Q: The target is a nucleoside phosphorylase domain-containing protein from Endopterygota. What surface does the minibinder cover?

A: A largely nonpolar helix face, with neighbouring strands and loops. All structures and outcomes here are computed, not measured in an assay.

Q: The target sequence is: MIIIIFIYFIYLFGDSGKPRFGESNVYTLGTIGAHRIVSTKLPAVGHTREATTAAGNTTTRLLGTFQKVEYVFLVGVGGGVPHYTDYNKHVRLGDVVVSCPGKDRNVYVYCENAICSDKGFDFETKAYKPSNLILQEIAQQPPSAETDKLYMSIGERDLIEVAHPTPQDSSVKRLDGCPRIHLSPVASGRQVVRDDRLRQQFASKVGALAFDCEVDPVIESILGNCKESFVCVRGIADYKDGTRRKEWQPYAALAAASVMKAVVCGMEPPTNV

The starting binder, our current lead, is: MKKKKKRFLKRVRKFFKKDADDMFVDIALFLLEGALDQYDDDELDDDFYDTQEPLVKAIFKQFKKFFNNRGRR

The predicted pose of the binder on its target:
Amino acid sequence: MIIIIFIYFIYLFGDSGKPRFGESNVYTLGTIGAHRIVSTKLPAVGHTREATTAAGNTTTRLLGTFQKVEYVFLVGVGGGVPHYTDYNKHVRLGDVVVSCPGKDRNVYVYCENAICSDKGFDFETKAYKPSNLILQEIAQQPPSAETDKLYMSIGERDLIEVAHPTPQDSSVKRLDGCPRIHLSPVASGRQVVRDDRLRQQFASKVGALAFDCEVDPVIESILGNCKESFVCVRGIADYKDGTRRKEWQPYAALAAASVMKAVVCGMEPPTNV
Amino acid sequence: MKKKKKRFLKRVRKFFKKDADDMFVDIALFLLEGALDQYDDDELDDDFYDTQEPLVKAIFKQFKKFFNNRGRR
């Protein structure tokens, strides 16, 4: 069994790095646990729709080359959706969102267009779901290991702590140094991400706790070529509110990679490969 | 890539390779590099990298413990 892990980063507020179209054909082969992995970095998406379409084409070529691939992981950093009065829905920086069906059974929803209407906004969308939910079910059962508390650096007395709403109920406690794993749809759409009101309303409508860059053509290629399932795994590095949280980027990247590994290691070993 | 970013990633890779699958290390470093690539080189100064290197190493140790105890993983 070969598992493809696409690694991509998308910055929606401008210079998210130049697309690296000439480098999109580099593949790395290896193993994680009992599983054979094909890993590649997608071309930078989120700068233009042309770049996003090229990432879709790259995905099609990769899946044509590795025809035995059954599961696809879309791993990266993303934006969180805060819920300042609902602790259970509030995504903190460093948490991980794993794409999972919302009310409408979709795991990923791309907003093409937002249109003003009498009742606020109408959203024109494309929405996607995998053939099965085995990856999402595995993600619901994270390792139960106790973690050592991460002792933040106190050199220079600088800490990577971001003020978050505290729980209204002081008896509710989050384990320090342990990311929460949230299961929800993942949303995208440049038009809705850049406006605080649109972002909040769209996320609420689709039930998304994370925003991603526009990878709808990649997901379309996966659904056309992947035999079993896909999952998006997003380490949360900011809230897409225009504030840049550079100190959280390394944490979020490692958290996403770690959750991806936990899901891969939870998959049934291949029978004879 | 800026010289400081390349040096930072090289040190982190060396540290990770002591205790993790080569493929996982490659993926983790790709994600880390991609996250940093969102910023212009002058936005990430020496102070940023000096702060981040020990923290990234501590986070890796923590996540390794978090997942190794159950995944066997």

Is Y39→F with F67→W bad news for binding? Binder Y39 hydrogen-bonds to target Q249 and the K246 backbone, while binder F67 rests on target P143, S258, V259 and A262.

A: No, the prediction is neutral, so the start remains the current lead. F39 loses its hydrogen bonds but stays against target R244, K246 and Q249, suggesting the ring matters more than the hydroxyl. W67 meets target S258, K261 and A262 in a shifted pose.

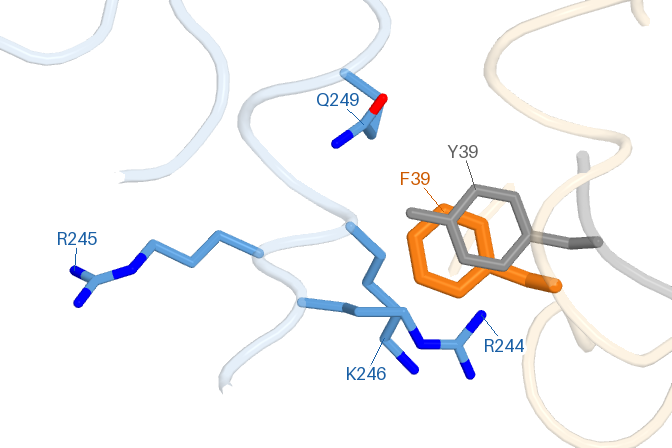
Y39→F beside target R244, K246 and Q249, with the old side chain gray, the new one orange and target residues blue. Throughout, dashed lines are the polar contacts of just the one model drawn; some don't hold up in repeat predictions, and the text doesn't count them.

Q: Should L32→I with V56→L bind worse than the current lead? Binder L32 contacts target P250, and binder V56 grazes target P250 and L254.

A: No, it should bind better by prediction, and it becomes the current lead. I32 adds target A253, and the longer L56 settles against target P250 and L254. Fuller burial of this nonpolar patch probably helps, though neither mutation is isolated.

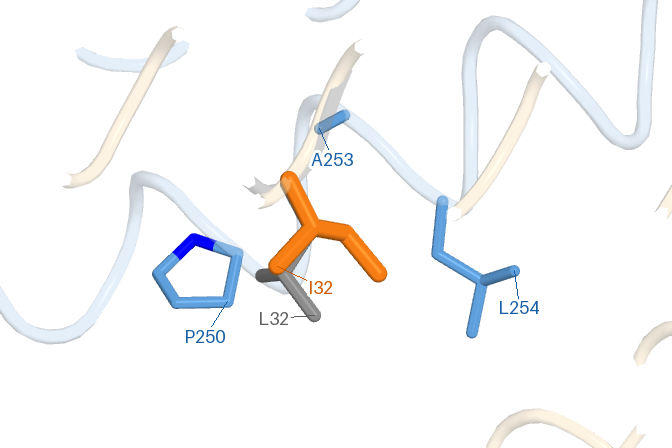
L32→I beside target P250, A253 and L254.

Q: If I introduce Y39→F with R72→N, does binding go down? Binder Y39 now hydrogen-bonds only to the target's K246 backbone, and binder R72 has no stable partner.

A: No, predicted binding holds steady, so neither is kept. F39 keeps the ring contacts and N72 stays free. Again the hydroxyl looks dispensable.

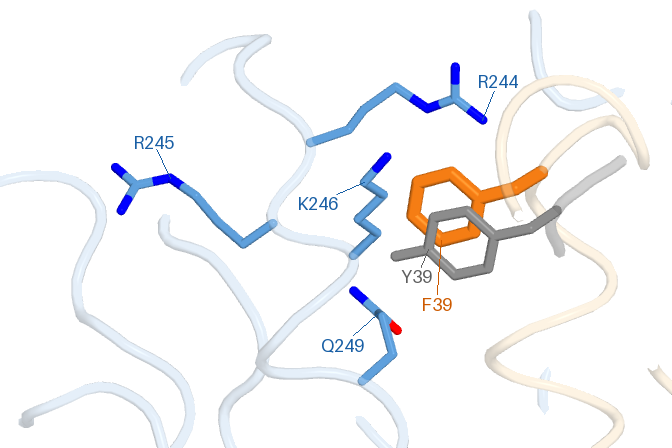
Y39→F beside target R244, K246 and Q249.

Q: Would F24→Y with F60→Y lose grip? Binder F24 lies on target A257, S258 and K261, and binder F60 brushes target L254.

A: No, the modelled grip is unchanged, and the current lead stays. The pose shifts, but Y24 keeps those neighbours and hydrogen-bonds to target S258, while Y60 remains peripheral. The hydroxyls seem merely tolerated.

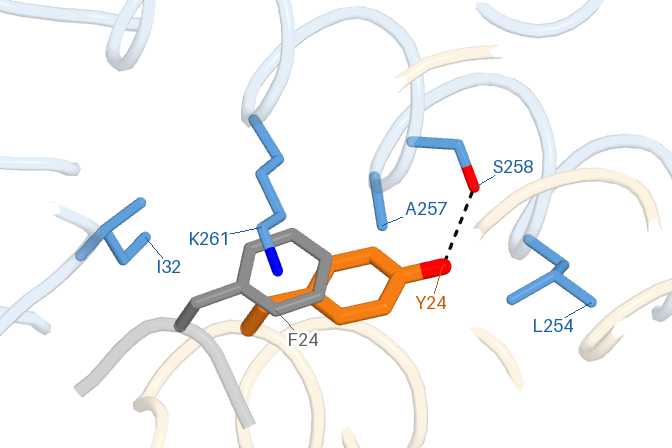
F24→Y beside target A257, S258 and K261.

Q: Is F24→H with E43→D bad news? Besides F24's helix contacts, this involves binder E43, which salt-bridges target R244 and hydrogen-bonds to target K246 through its backbone.

A: Yes, predicted binding suffers, so both are dropped. In a shifted pose, H24 leaves target A257 and S258 for I32 and a hydrogen bond to K261. D43 loses the salt bridge. A smaller, more polar ring may cover the helix poorly, but either mutation could be responsible.

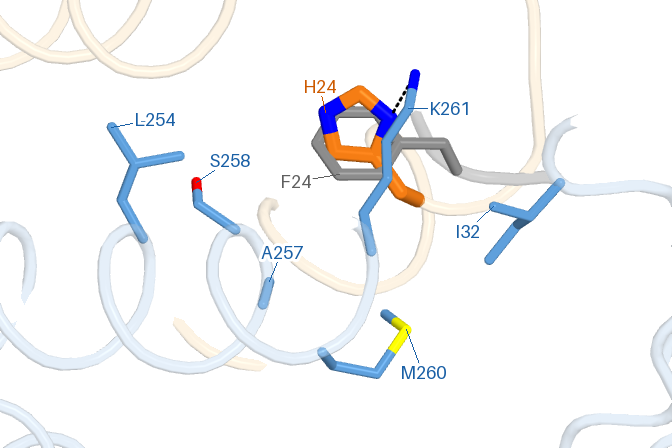
F24→H beside target I32, A257, S258 and K261.

Q: Should D37→E with F48→Y bind worse? Binder D37 makes a backbone hydrogen bond to target R20, and binder F48 touches target K246 and E247.

A: No, it is predicted to match the current lead, which stays. E37 has no lasting contact, and Y48 trades target E247 for a hydrogen bond to the K246 backbone. Gains and losses may cancel.

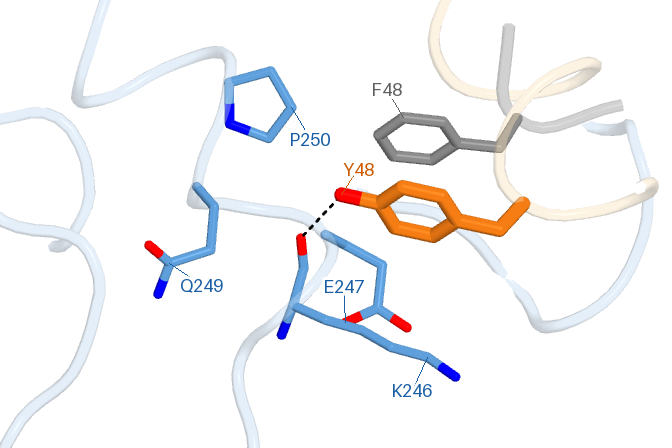
F48→Y beside target K246 and E247.

Q: With I32→M and R70→H, does binding go down? Binder I32 sits on target P250 and A253, and binder R70 skims target A262, C265 and G266.

A: No, computed binding stays level, and neither is retained. M32 reaches target L254 while binder L56 loses it, perhaps an even exchange. H70 remains marginal.

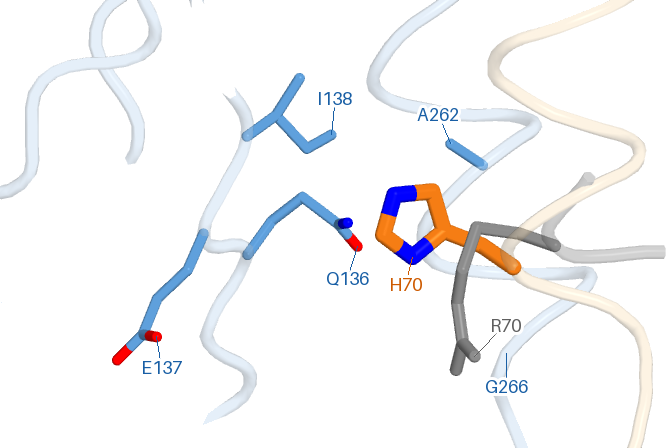
R70→H beside target I138, A262 and G266.

Q: Would D21→E with I59→A loosen the grip? Binder D21 salt-bridges target K261, and binder I59 leans on target Y251.

A: No, the predicted grip tightens, making this the current lead. E21 keeps the bridge, touches target I32 and hydrogen-bonds to the target's G33 backbone. A59 meets target Y251 and M152. Glutamate's reach may help, or alanine may let the helix sit closer; the pair shares the credit.

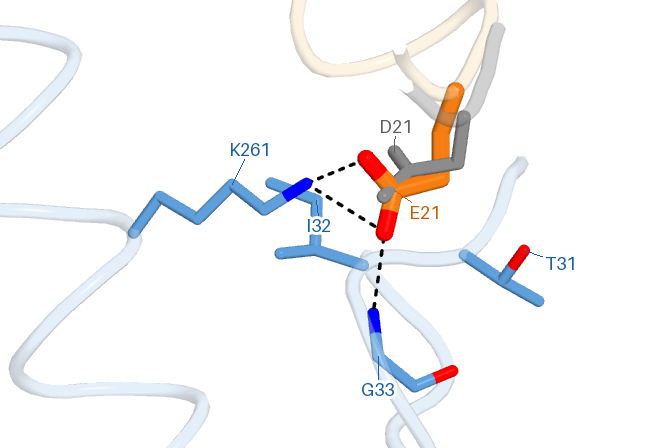
D21→E beside target I32, G33 and K261.

Q: Is E43→D with L56→P bad news? Binder E43 pairs with target R244, and binder L56 covers target P250 and L254.

A: Yes, predicted binding suffers badly, and the mutant is discarded. D43 keeps the salt bridge this time, but P56 gives up leucine's contacts and only grazes target Y251. Proline disrupts helices, making it the likelier cause, although D43 also appeared in the earlier loss.

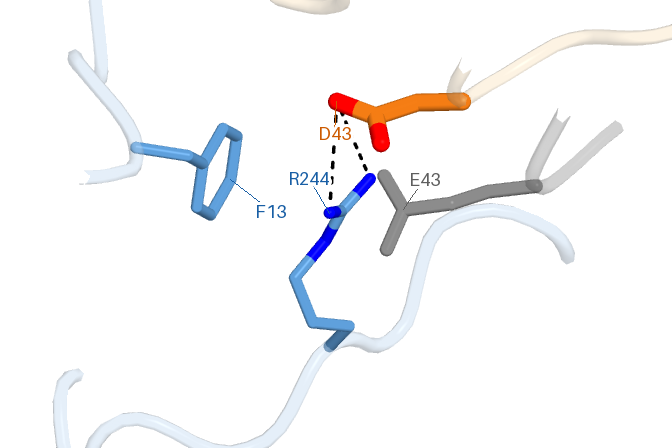
E43→D beside target F13 and R244.

Q: Should N68→E with G71→H bind worse? Neither binder residue has a steady hold on the target.

A: No, the prediction is about the same, so the current lead stands. E68 salt-bridges target K261, and H71 touches target C265. Contacts near the binder's end may be too exposed to add much.

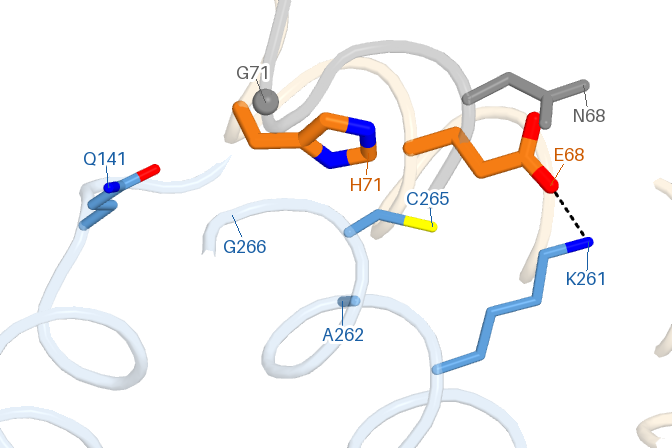
G71→H and N68→E near target K261 and C265, with the old binder laid onto the new pose.

Q: If I introduce G34→L with Q52→E, does binding drop? Binder G34 has no regular partner, while binder Q52 touches target P250 and hydrogen-bonds to the E247 backbone.

A: No, it holds steady in the model, and neither carries forward. L34 gains target Y8 and F9. E52 remains beside target E247 but loses P250 and the hydrogen bond, as expected without an amide donor. The effects may offset.

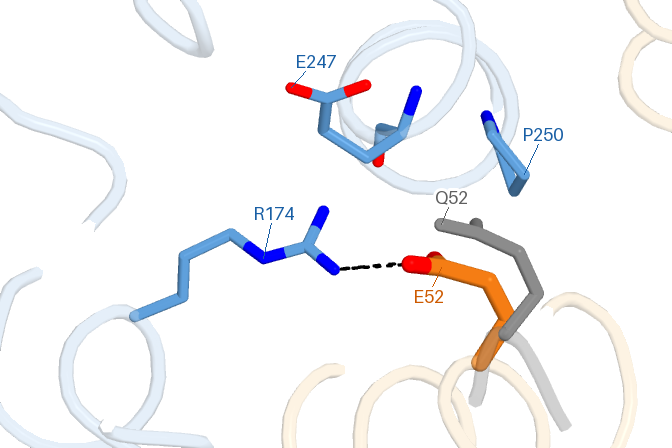
Q52→E beside target E247 and P250.

Q: Would I27→V with R73→W lose grip? Binder I27 contacts target I5, S39 and M260, and binder R73 is unengaged.

A: No, the expected grip is similar, leaving the current lead in place. The pose shifts, with V27 on target Y8 and M260, and W73 on target S258 and K261. Valine may preserve enough nonpolar contact.

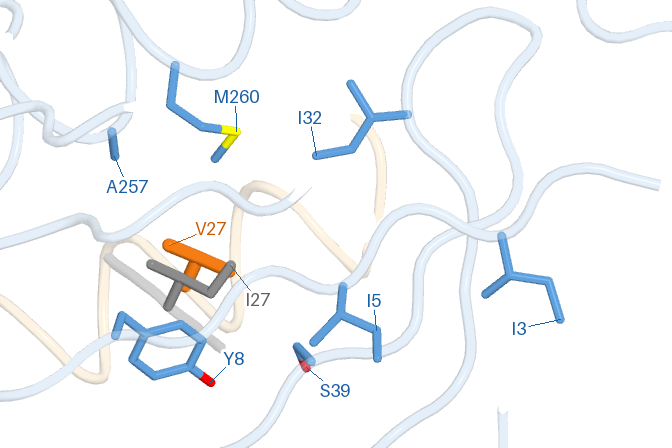
I27→V beside target I5, Y8, S39 and M260.

Q: Is M23→A with Y39→F bad news? Binder M23 spans target T28 through I32, plus I37 and S39, while binder Y39 still bonds to the target's K246 backbone.

A: No, it is neutral news in the prediction, and neither is adopted. F39 again loses its hydrogen bond, and A23 retains only target G30. The contacts don't explain why so much loss is tolerated.

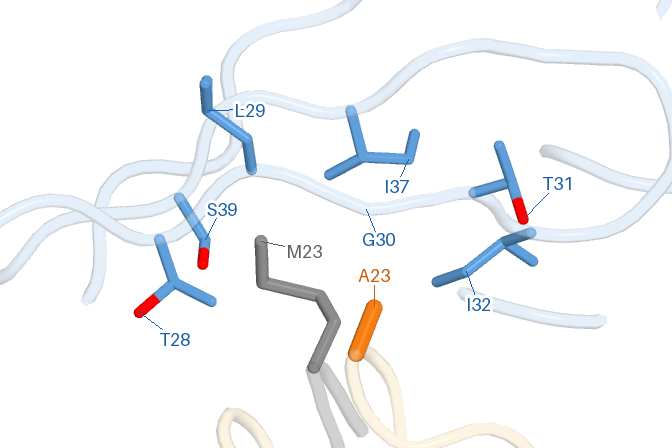
M23→A beside target T28 through I32, I37 and S39.

Q: Should G34→L with Q62→I bind worse? Binder G34 is free, and binder Q62 touches target M152.

A: No, predicted binding is comparable, so the current lead continues. L34 now finds target I10, while I62 just brushes target G177 and C178. Leucine's changing partners suggest no defined pocket.

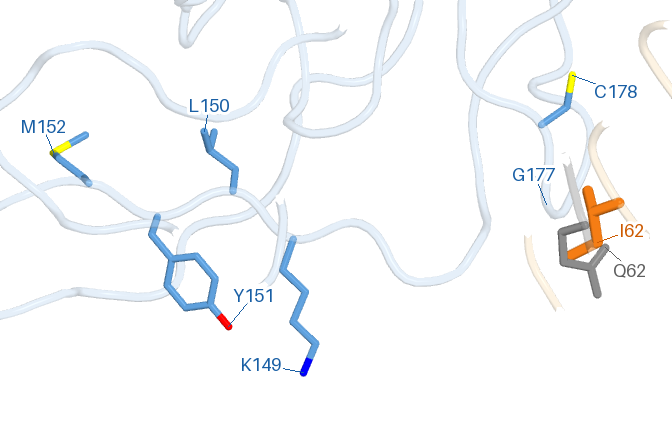
Q62→I beside target M152, G177 and C178.

Q: With F67→M and R70→Y, does binding fall? Binder F67 rests on target S258, K261 and A262, and binder R70 also touches that alanine.

A: No, computed binding holds, and both are set aside. M67 loses target A262, while Y70 adds target I181 and A139, hydrogen-bonding to the latter's backbone. Position 67 seems to accept various bulky, nonpolar side chains.

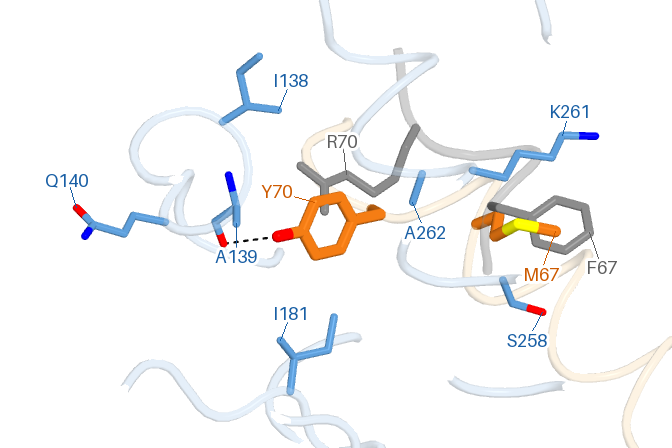
R70→Y and F67→M near target A139, I181, S258 and A262, with the old binder laid onto the new pose.

Q: Would L55→D with Q62→R weaken the grip? Binder L55 has no consistent contact, and binder Q62 meets target M152.

A: No, the modelled grip stays the same, as does the current lead. D55 remains free, and R62 lies against target E146 and G177 without a salt bridge. Both charges probably stay in water.

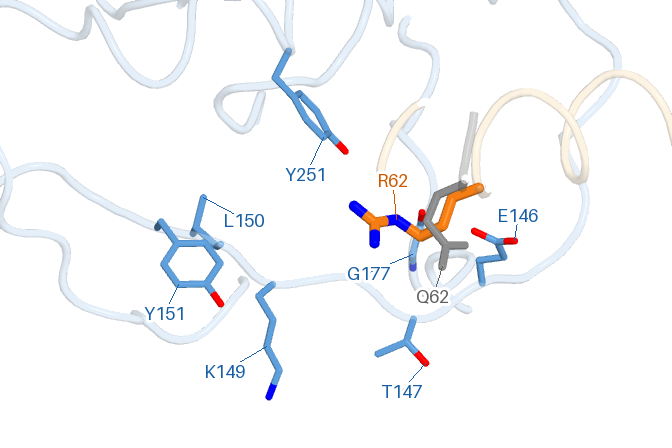
Q62→R beside target E146 and G177.

Q: Is F30→W with Q62→V bad news? Binder F30 lies against target K41, and binder Q62 against target M152.

A: No, the prediction is neutral, so neither is kept. W30 gains no new partner, and V62 moves to target A145, E146 and T147. Position 62 appears undemanding.

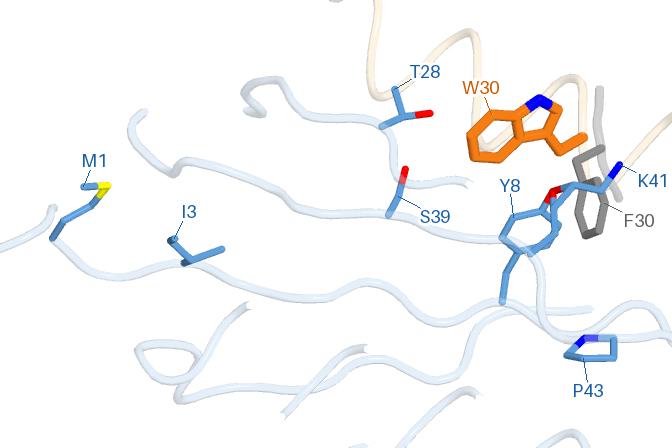
F30→W beside target K41.

Q: Which design comes out best?

A: The one carrying D21→E, L32→I, V56→L and I59→A. It is predicted to bind far better than the start, with a confidently modelled interface: MKKKKKRFLKRVRKFFKKDAEDMFVDIALFLIEGALDQYDDDELDDDFYDTQEPLLKAAFKQFKKFFNNRGRR

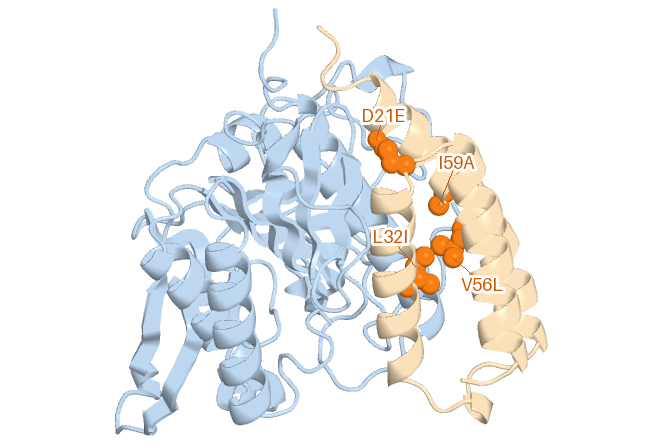
The final complex, with the target pale blue, the binder pale orange and the changed side chains as orange spheres.

Q: What does this target want from a binder?

A: The predictions favor nonpolar cover of the target helix from P250 to A262: binder isoleucine or methionine at 32, leucine at 56, phenylalanine or tyrosine at 24, and a bulky side chain at 67. Binder F16, L31 and F63 also line that helix, though none was varied.

Around this core, they favor glutamate at binder 21 near target K261, paired with alanine at 59 against target Y251. An aromatic ring at binder 39 and glutamate at 43 suit the target's R244 and K246. Extra contacts from binder 34, 62 or the tail bring no clear predicted gain.

They argue against proline at binder 56, histidine at 24 and aspartate at 43, although each of those appears only alongside another mutation.